An isoleucine on a target helix, flanked by lysines and glutamates, was the most distinctive residue of this site: a greasy spot on a heavily charged surface. The target was a ribosomal protein S18 acetylase RimI-like enzyme from Aquimarina, possibly just one domain of it, and the binder was a 90-residue minibinder. Nothing here was measured; all structures and binding outcomes were computed.

Target sequence: MRKEIIVEANVNDAEEITSLTKISKAFWGYDDEQIKKWEKDLTITKEYIIKNEVYKMTSDDIIKGYYSYIEKEGSVVELDNIFLHPSSIGKGYGSVLMNDFLKKIQESNFEKVRLYAEPKAEKFYIKFGFKTVGKIESSIPNRFLPVMELAIK

Starting binder: QVEELVAALLSDDPWDLRLPRADGSTLELVLRPDSDRVPPAFRELWDAFARVFYDDPDADPDDPPEVVDARRRRIARRFARFLLARAASL

Computed backbone of the complex, before any changes:
Amino acid sequence: MRKEIIVEANVNDAEEITSLTKISKAFWGYDDEQIKKWEKDLTITKEYIIKNEVYKMTSDDIIKGYYSYIEKEGSVVELDNIFLHPSSIGKGYGSVLMNDFLKKIQESNFEKVRLYAEPKAEKFYIKFGFKTVGKIESSIPNRFLPVMELAIK
Amino acid sequence: QVEELVAALLSDDPWDLRLPRADGSTLELVLRPDSDRVPPAFRELWDAFARVFYDDPDADPDDPPEVVDARRRRIARRFARFLLARAASL
């Protein structure tokens, strides 16, 4: 049995979570110049943690992954971030994070989850019942992100 | 406990908060929007809260009152949870 736990992030986690996000993006093939262009988008601030729901997965007090979501109008929640440290990939932790998130949303009054998927991750979300409902061009020309949704019942 | 803190945080009165600690004692904390007497253990948490509760640059000034109220309640509830967790760790 792994000793992973998922708890709310606190404001002092902001820098570690930001570092994890950038490391994850670099691992999936984005170069340093692209990551630098995304600096604002990849930075998880203390203010972000106060405004939005952020949950970290730790093992021996080391953050191995996290997710965050944002409440939107119309009973919609946006899954804004879900990231694993590269050393934790392939061990089922992505499913652990997703199931924890979905449990929290099912215990709420939200009616729909929306996300903008990394293209290589689309099949992961389909496994959890998400459906692709469209696409949006990313900041990289001619690169499209699937827009995916899951209805909550 | 959380809802009592939320009510206090949403009131216009001085925020006289009572936070239980791990040893069973009670930490009394008086907060105001412009206070410079926030205990060091709570300084970073308070600064982050104040920026989004009072001066959120992302807030839409045209938001209807019910949206504003819901957002304020949500932020206050999150702050209350963080306050309780921090006090319990001291």

That isoleucine was I50. The binder faced it with helices 2 and 3, while a loop between them reached target K51. Each trial was compared with the parent sequence, meaning the best design up to that point.

## Trial 1: E44P

The predicted effect of E44P on affinity was essentially none. In binder helix 2, E44 had formed a salt bridge with target K46, which proline only grazed. The bridge was apparently dispensable, as solvent-exposed ion pairs often are. The parent sequence stayed.

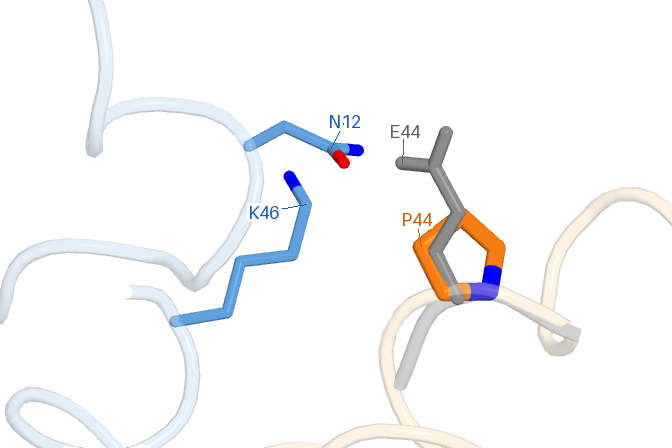
E44P beside target N12 and K46, with the old side chain gray, the new one orange and target residues blue. In every panel, a dashed line is a polar contact in that particular model; only those that persist from model to model count as bonds in the text.

## Trial 2: E44P and R86T

What E44P with R86T did to predicted binding was improve it. P44 again gave up the salt bridge, this time resting against target K46. Position 86, in binder helix 3, had no lasting target contact as either arginine or threonine. Since E44P alone was neutral, R86T or the pairing was presumably responsible, though the contacts did not show how. Both were carried forward.

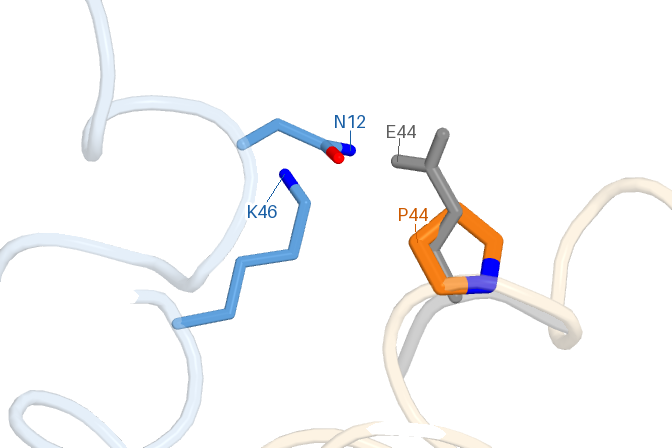
E44P with target N12 and K46.

## Trial 3: F82K

The binder bearing F82K was predicted to stick far better than the parent sequence. In helix 3, F82 had lain against target I49 and I50. Lysine kept those contacts, added one with N10 and hydrogen-bonded to the backbone of A9. It probably suited this spot because its hydrocarbon stem could cover the isoleucines while its amine reached a polar loop.

Nearby, binder T86 gained a hydrogen bond to target N10. Binder R78 traded its salt bridge with E8 for one with E71, and its backbone bonds to I49 and N52 for one to K51. F82K was kept.

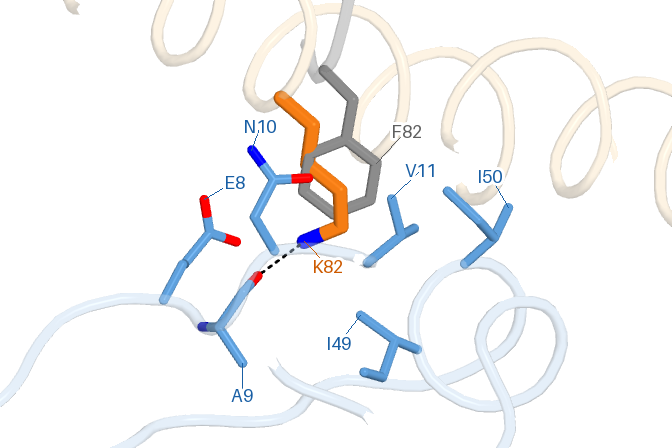
F82K among target E8, A9, N10, V11, I49 and I50.

## Trial 4: V52T and R81S

With V52T and R81S, the binder was expected to bind far less tightly. In helix 2, threonine touched target E47, I50 and K51 as valine had, but brought a hydroxyl to a partly greasy patch. In helix 3, serine replaced R81's salt bridges to target E8 and E53 with a hydrogen bond to E8. Either change could have been costly, and neither was tested alone. Both were dropped.

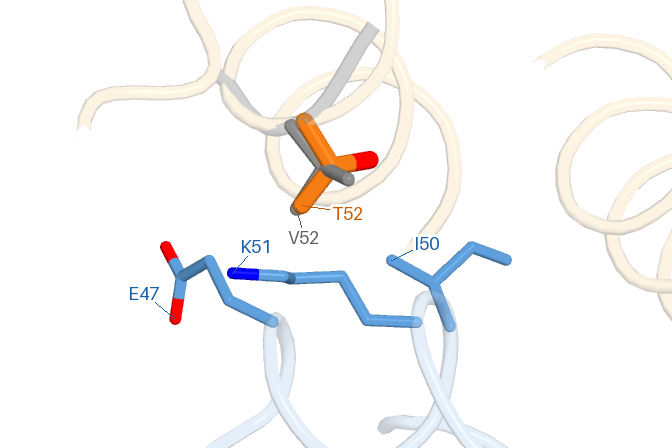
V52T against target E47, I50 and K51.

## Trial 5: R78Q

Once R78Q was engineered in, the modelled binder became a looser partner. From helix 3, R78 had bridged target E53 and E71 and hydrogen-bonded to the backbone of I50 and K51. Glutamine touched I50 and bonded to E53 and the N52 backbone, but could form no salt bridges, suggesting that this acidic corner preferred a long, positive side chain. Binder P44 also shifted from target K46 to N12. R78 was retained.

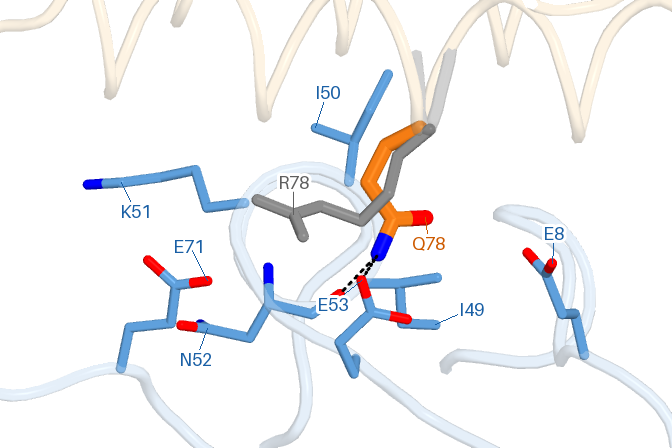
R78Q with target E8, I49, I50, K51, N52, E53 and E71.

## Trial 6: A8V, W15Q and R21L

For the variant with A8V, W15Q and R21L, expected binding was stronger than the parent sequence's. These positions lay in binder helix 1, a loop and strand 1, respectively, and none engaged the target consistently before or after. The only new contact was binder P44 against target N12, which hardly explained the gain. An effect on the binder's own fold was possible, but no single mutation could be credited. All three joined the parent sequence.

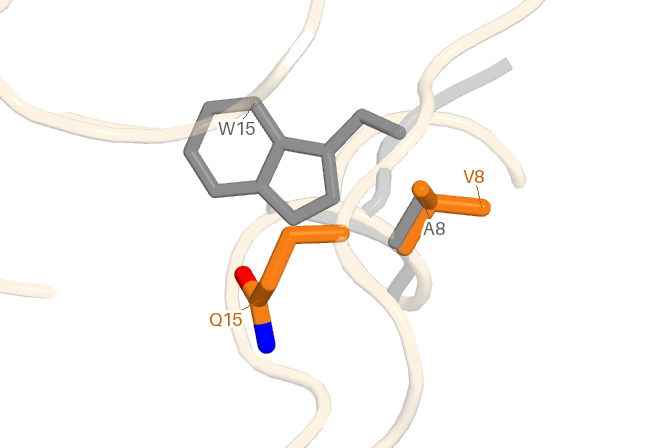
A8V and W15Q, with no target residue close enough to be drawn.

## Trial 7: I75A

The predicted effect of I75A on affinity was severely detrimental. I75, in binder helix 3, had only brushed target I50, yet the alanine variant could not be placed reliably on the target. So light a contact did not account for that; perhaps the isoleucine helped support the binder's helices. The mutation was discarded.

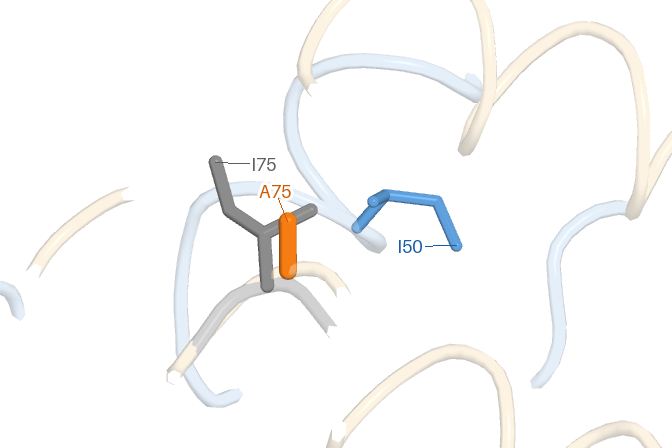
I75A near target I50, with the variant laid onto the earlier design's pose.

## Trial 8: L45V

What L45V did to modelled binding was reduce it sharply. Both side chains contacted target V11 from helix 2, so no lost partner explained the drop. Valine is shorter, branches close to the backbone and favors helices less, so it may have fitted less snugly. L45 stayed.

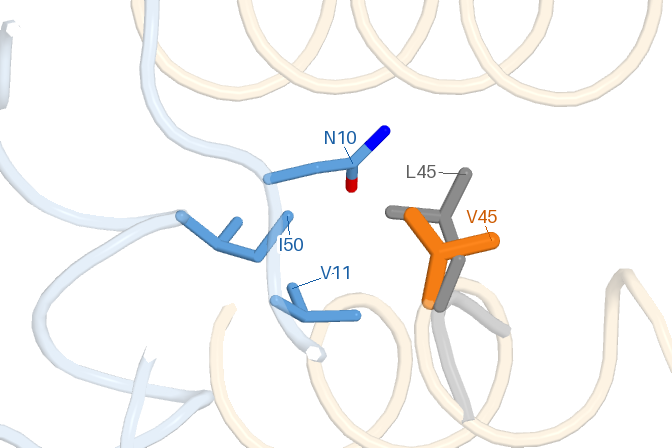
L45V beside target N10, V11 and I50.

## Trial 9: P44E and K82F

The binder bearing P44E and K82F, both reversions, was predicted to hold on far worse. E44 recovered its salt bridge with target K46. F82 lay against E8, N10, I49 and I50, but lacked K82's hydrogen bonds to A9 and N10. Binder R78 also swung from target E71 back to E8. Given trials 1 and 3, losing the lysine was the likelier cause. Neither reversion was kept.

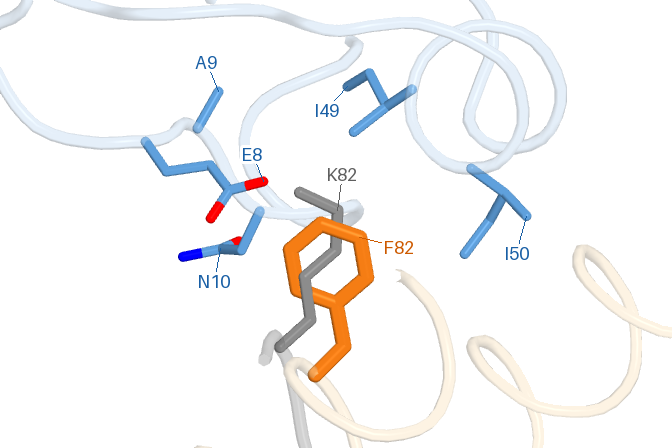
K82F with target E8, A9, N10, I49 and I50.

## Trial 10: P44E, D56V and R78N

With P44E, D56V and R78N, the binder was expected to bind much less tightly. E44 again paired with target K46, but valine in the binder's loop lost D56's salt bridge to K51. N78 hydrogen-bonded to the backbone of target I49, I50 and N52 without replacing arginine's bridges to E53 and E71, and binder K82 slipped off I50. The result was consistent with trial 5, although the blame could not be divided. The parent sequence stood.

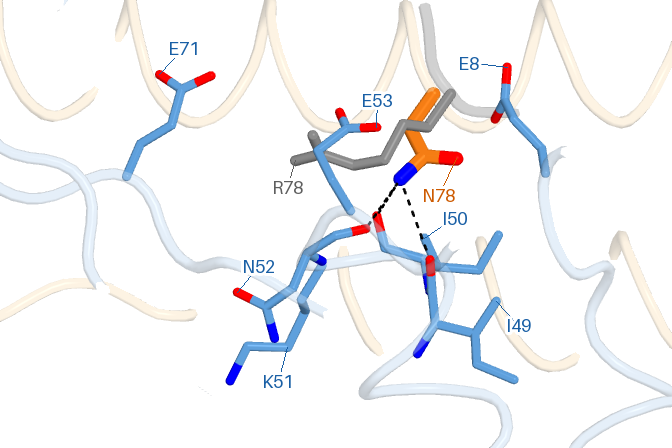
R78N among target E8, I49, I50, K51, N52, E53 and E71.

## Trial 11: R51K, V67R and I75G

Engineering in R51K, V67R and I75G gave the target a looser partner in the prediction. Binder K51, in helix 2, kept arginine's contact with target E47 and added a salt bridge. In helix 3, R67 bridged target E73, which valine had only skimmed. G75 lost the light touch on target I50, while binder F49 and F79 came against that residue.

Glycine may have weakened the helix enough to outweigh the new bridges. Still, this variant kept a binding pose where I75A had not, so side-chain size at 75 was not the whole story. None was adopted.

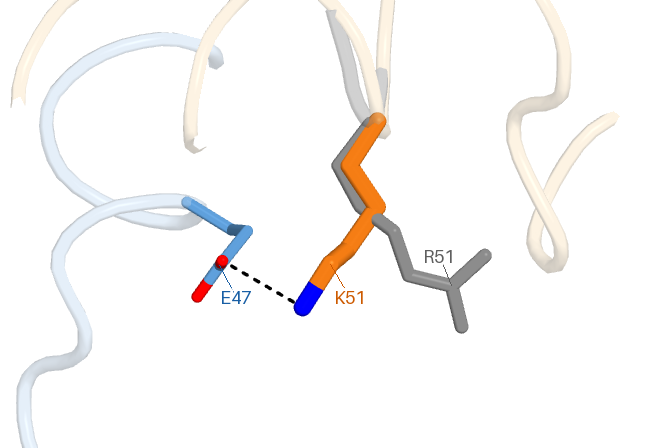
R51K next to target E47.

## Trial 12: D58Q

For the D58Q variant, expected binding was on par with the parent sequence's. This binder loop position exchanged a salt bridge to target K51 for a hydrogen bond. A neutral polar partner seemed sufficient, perhaps because binder D56 still supplied a negative charge. The parent sequence kept D58.

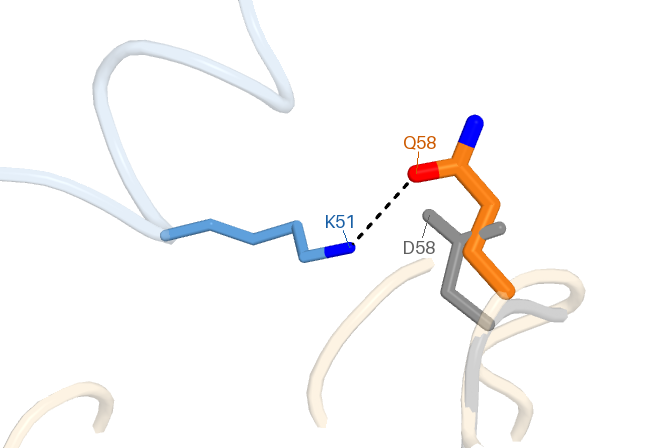
D58Q next to target K51.

## Trial 13: L45F and V52K

The computed effect of L45F with V52K was strongly detrimental, leaving no trustworthy bound arrangement. In helix 2, L45 had met target V11, and V52 had met E47, I50 and K51. Phenylalanine may have been too bulky, or lysine poorly suited to sitting by the target's isoleucine and lysine. The two could not be separated, and both were dropped.

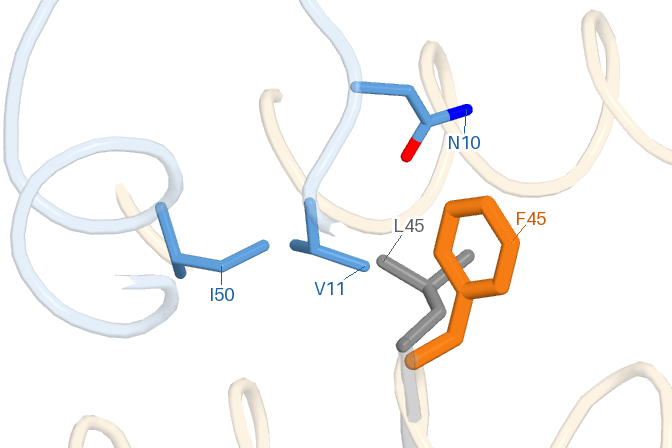
L45F near target N10, V11 and I50, with the variant laid onto the earlier design's pose.

## Trial 14: A48I

What A48I did to predicted binding was reduce it. Alanine in helix 2 had rested against target K46, whereas isoleucine also reached V11, E47 and I50. The broader contact did not help, possibly because the larger side chain crowded a close approach between helices. A48 remained.

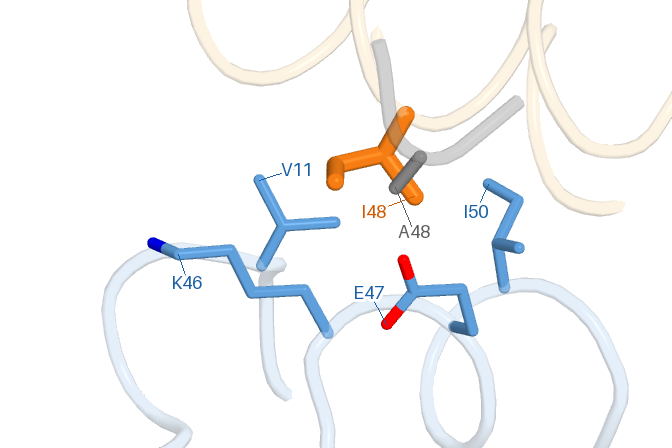
A48I against target V11, K46, E47 and I50.

## Trial 15: F49V, R78N and K82H

The binder bearing F49V, R78N and K82H was predicted to stick far worse, and no dependable complex emerged. F49, in helix 2, had only grazed target I50, but R78 and K82 had tied helix 3 to the target's glutamates and backbone. Shorter, largely uncharged replacements plausibly undid that network, though F49V may also have contributed. All were discarded.

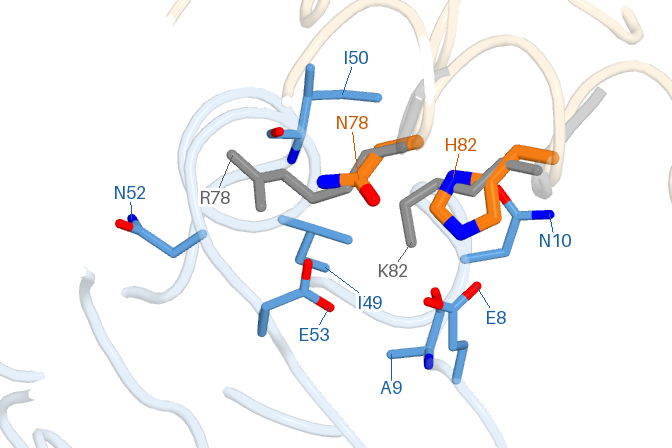
R78N and K82H near target E8, A9, N10, I49, I50, N52 and E53, with the variant laid onto the earlier design's pose.

## What the target wanted

The best design came from trial 6 and carried A8V, W15Q, R21L, E44P, F82K and R86T. Its interface was confidently modelled, and its predicted binding was far better than the starting binder's.

Final binder: QVEELVAVLLSDDPQDLRLPLADGSTLELVLRPDSDRVPPAFRPLWDAFARVFYDDPDADPDDPPEVVDARRRRIARRFARKLLATAASL

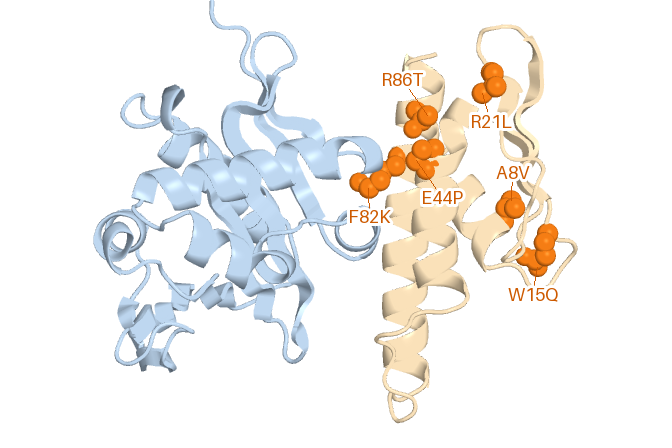
The final complex, with the target pale blue, the binder pale orange and side chains that differ from the start as orange spheres.

The predictions favored long, positive side chains on binder helix 3. The clearest were K82, spanning target I49, I50 and the A9–N10 loop, and R78, pairing with E53 and E71. R74 and R81 also met target glutamates, and T86 bonded to N10, but none was tested alone.

On helix 2, they favored closely fitting nonpolar residues: leucine at 45 against target V11, alanine at 48 against K46 and, less certainly, valine at 52 against I50. Binder D56 and D58 paired with target K51, though charge was optional at 58, as it was at 44.

The predictions argued against neutralizing binder position 78, restoring phenylalanine at 82, enlarging 48, or trimming L45 or I75. Extra contacts or salt bridges did not by themselves make a better design.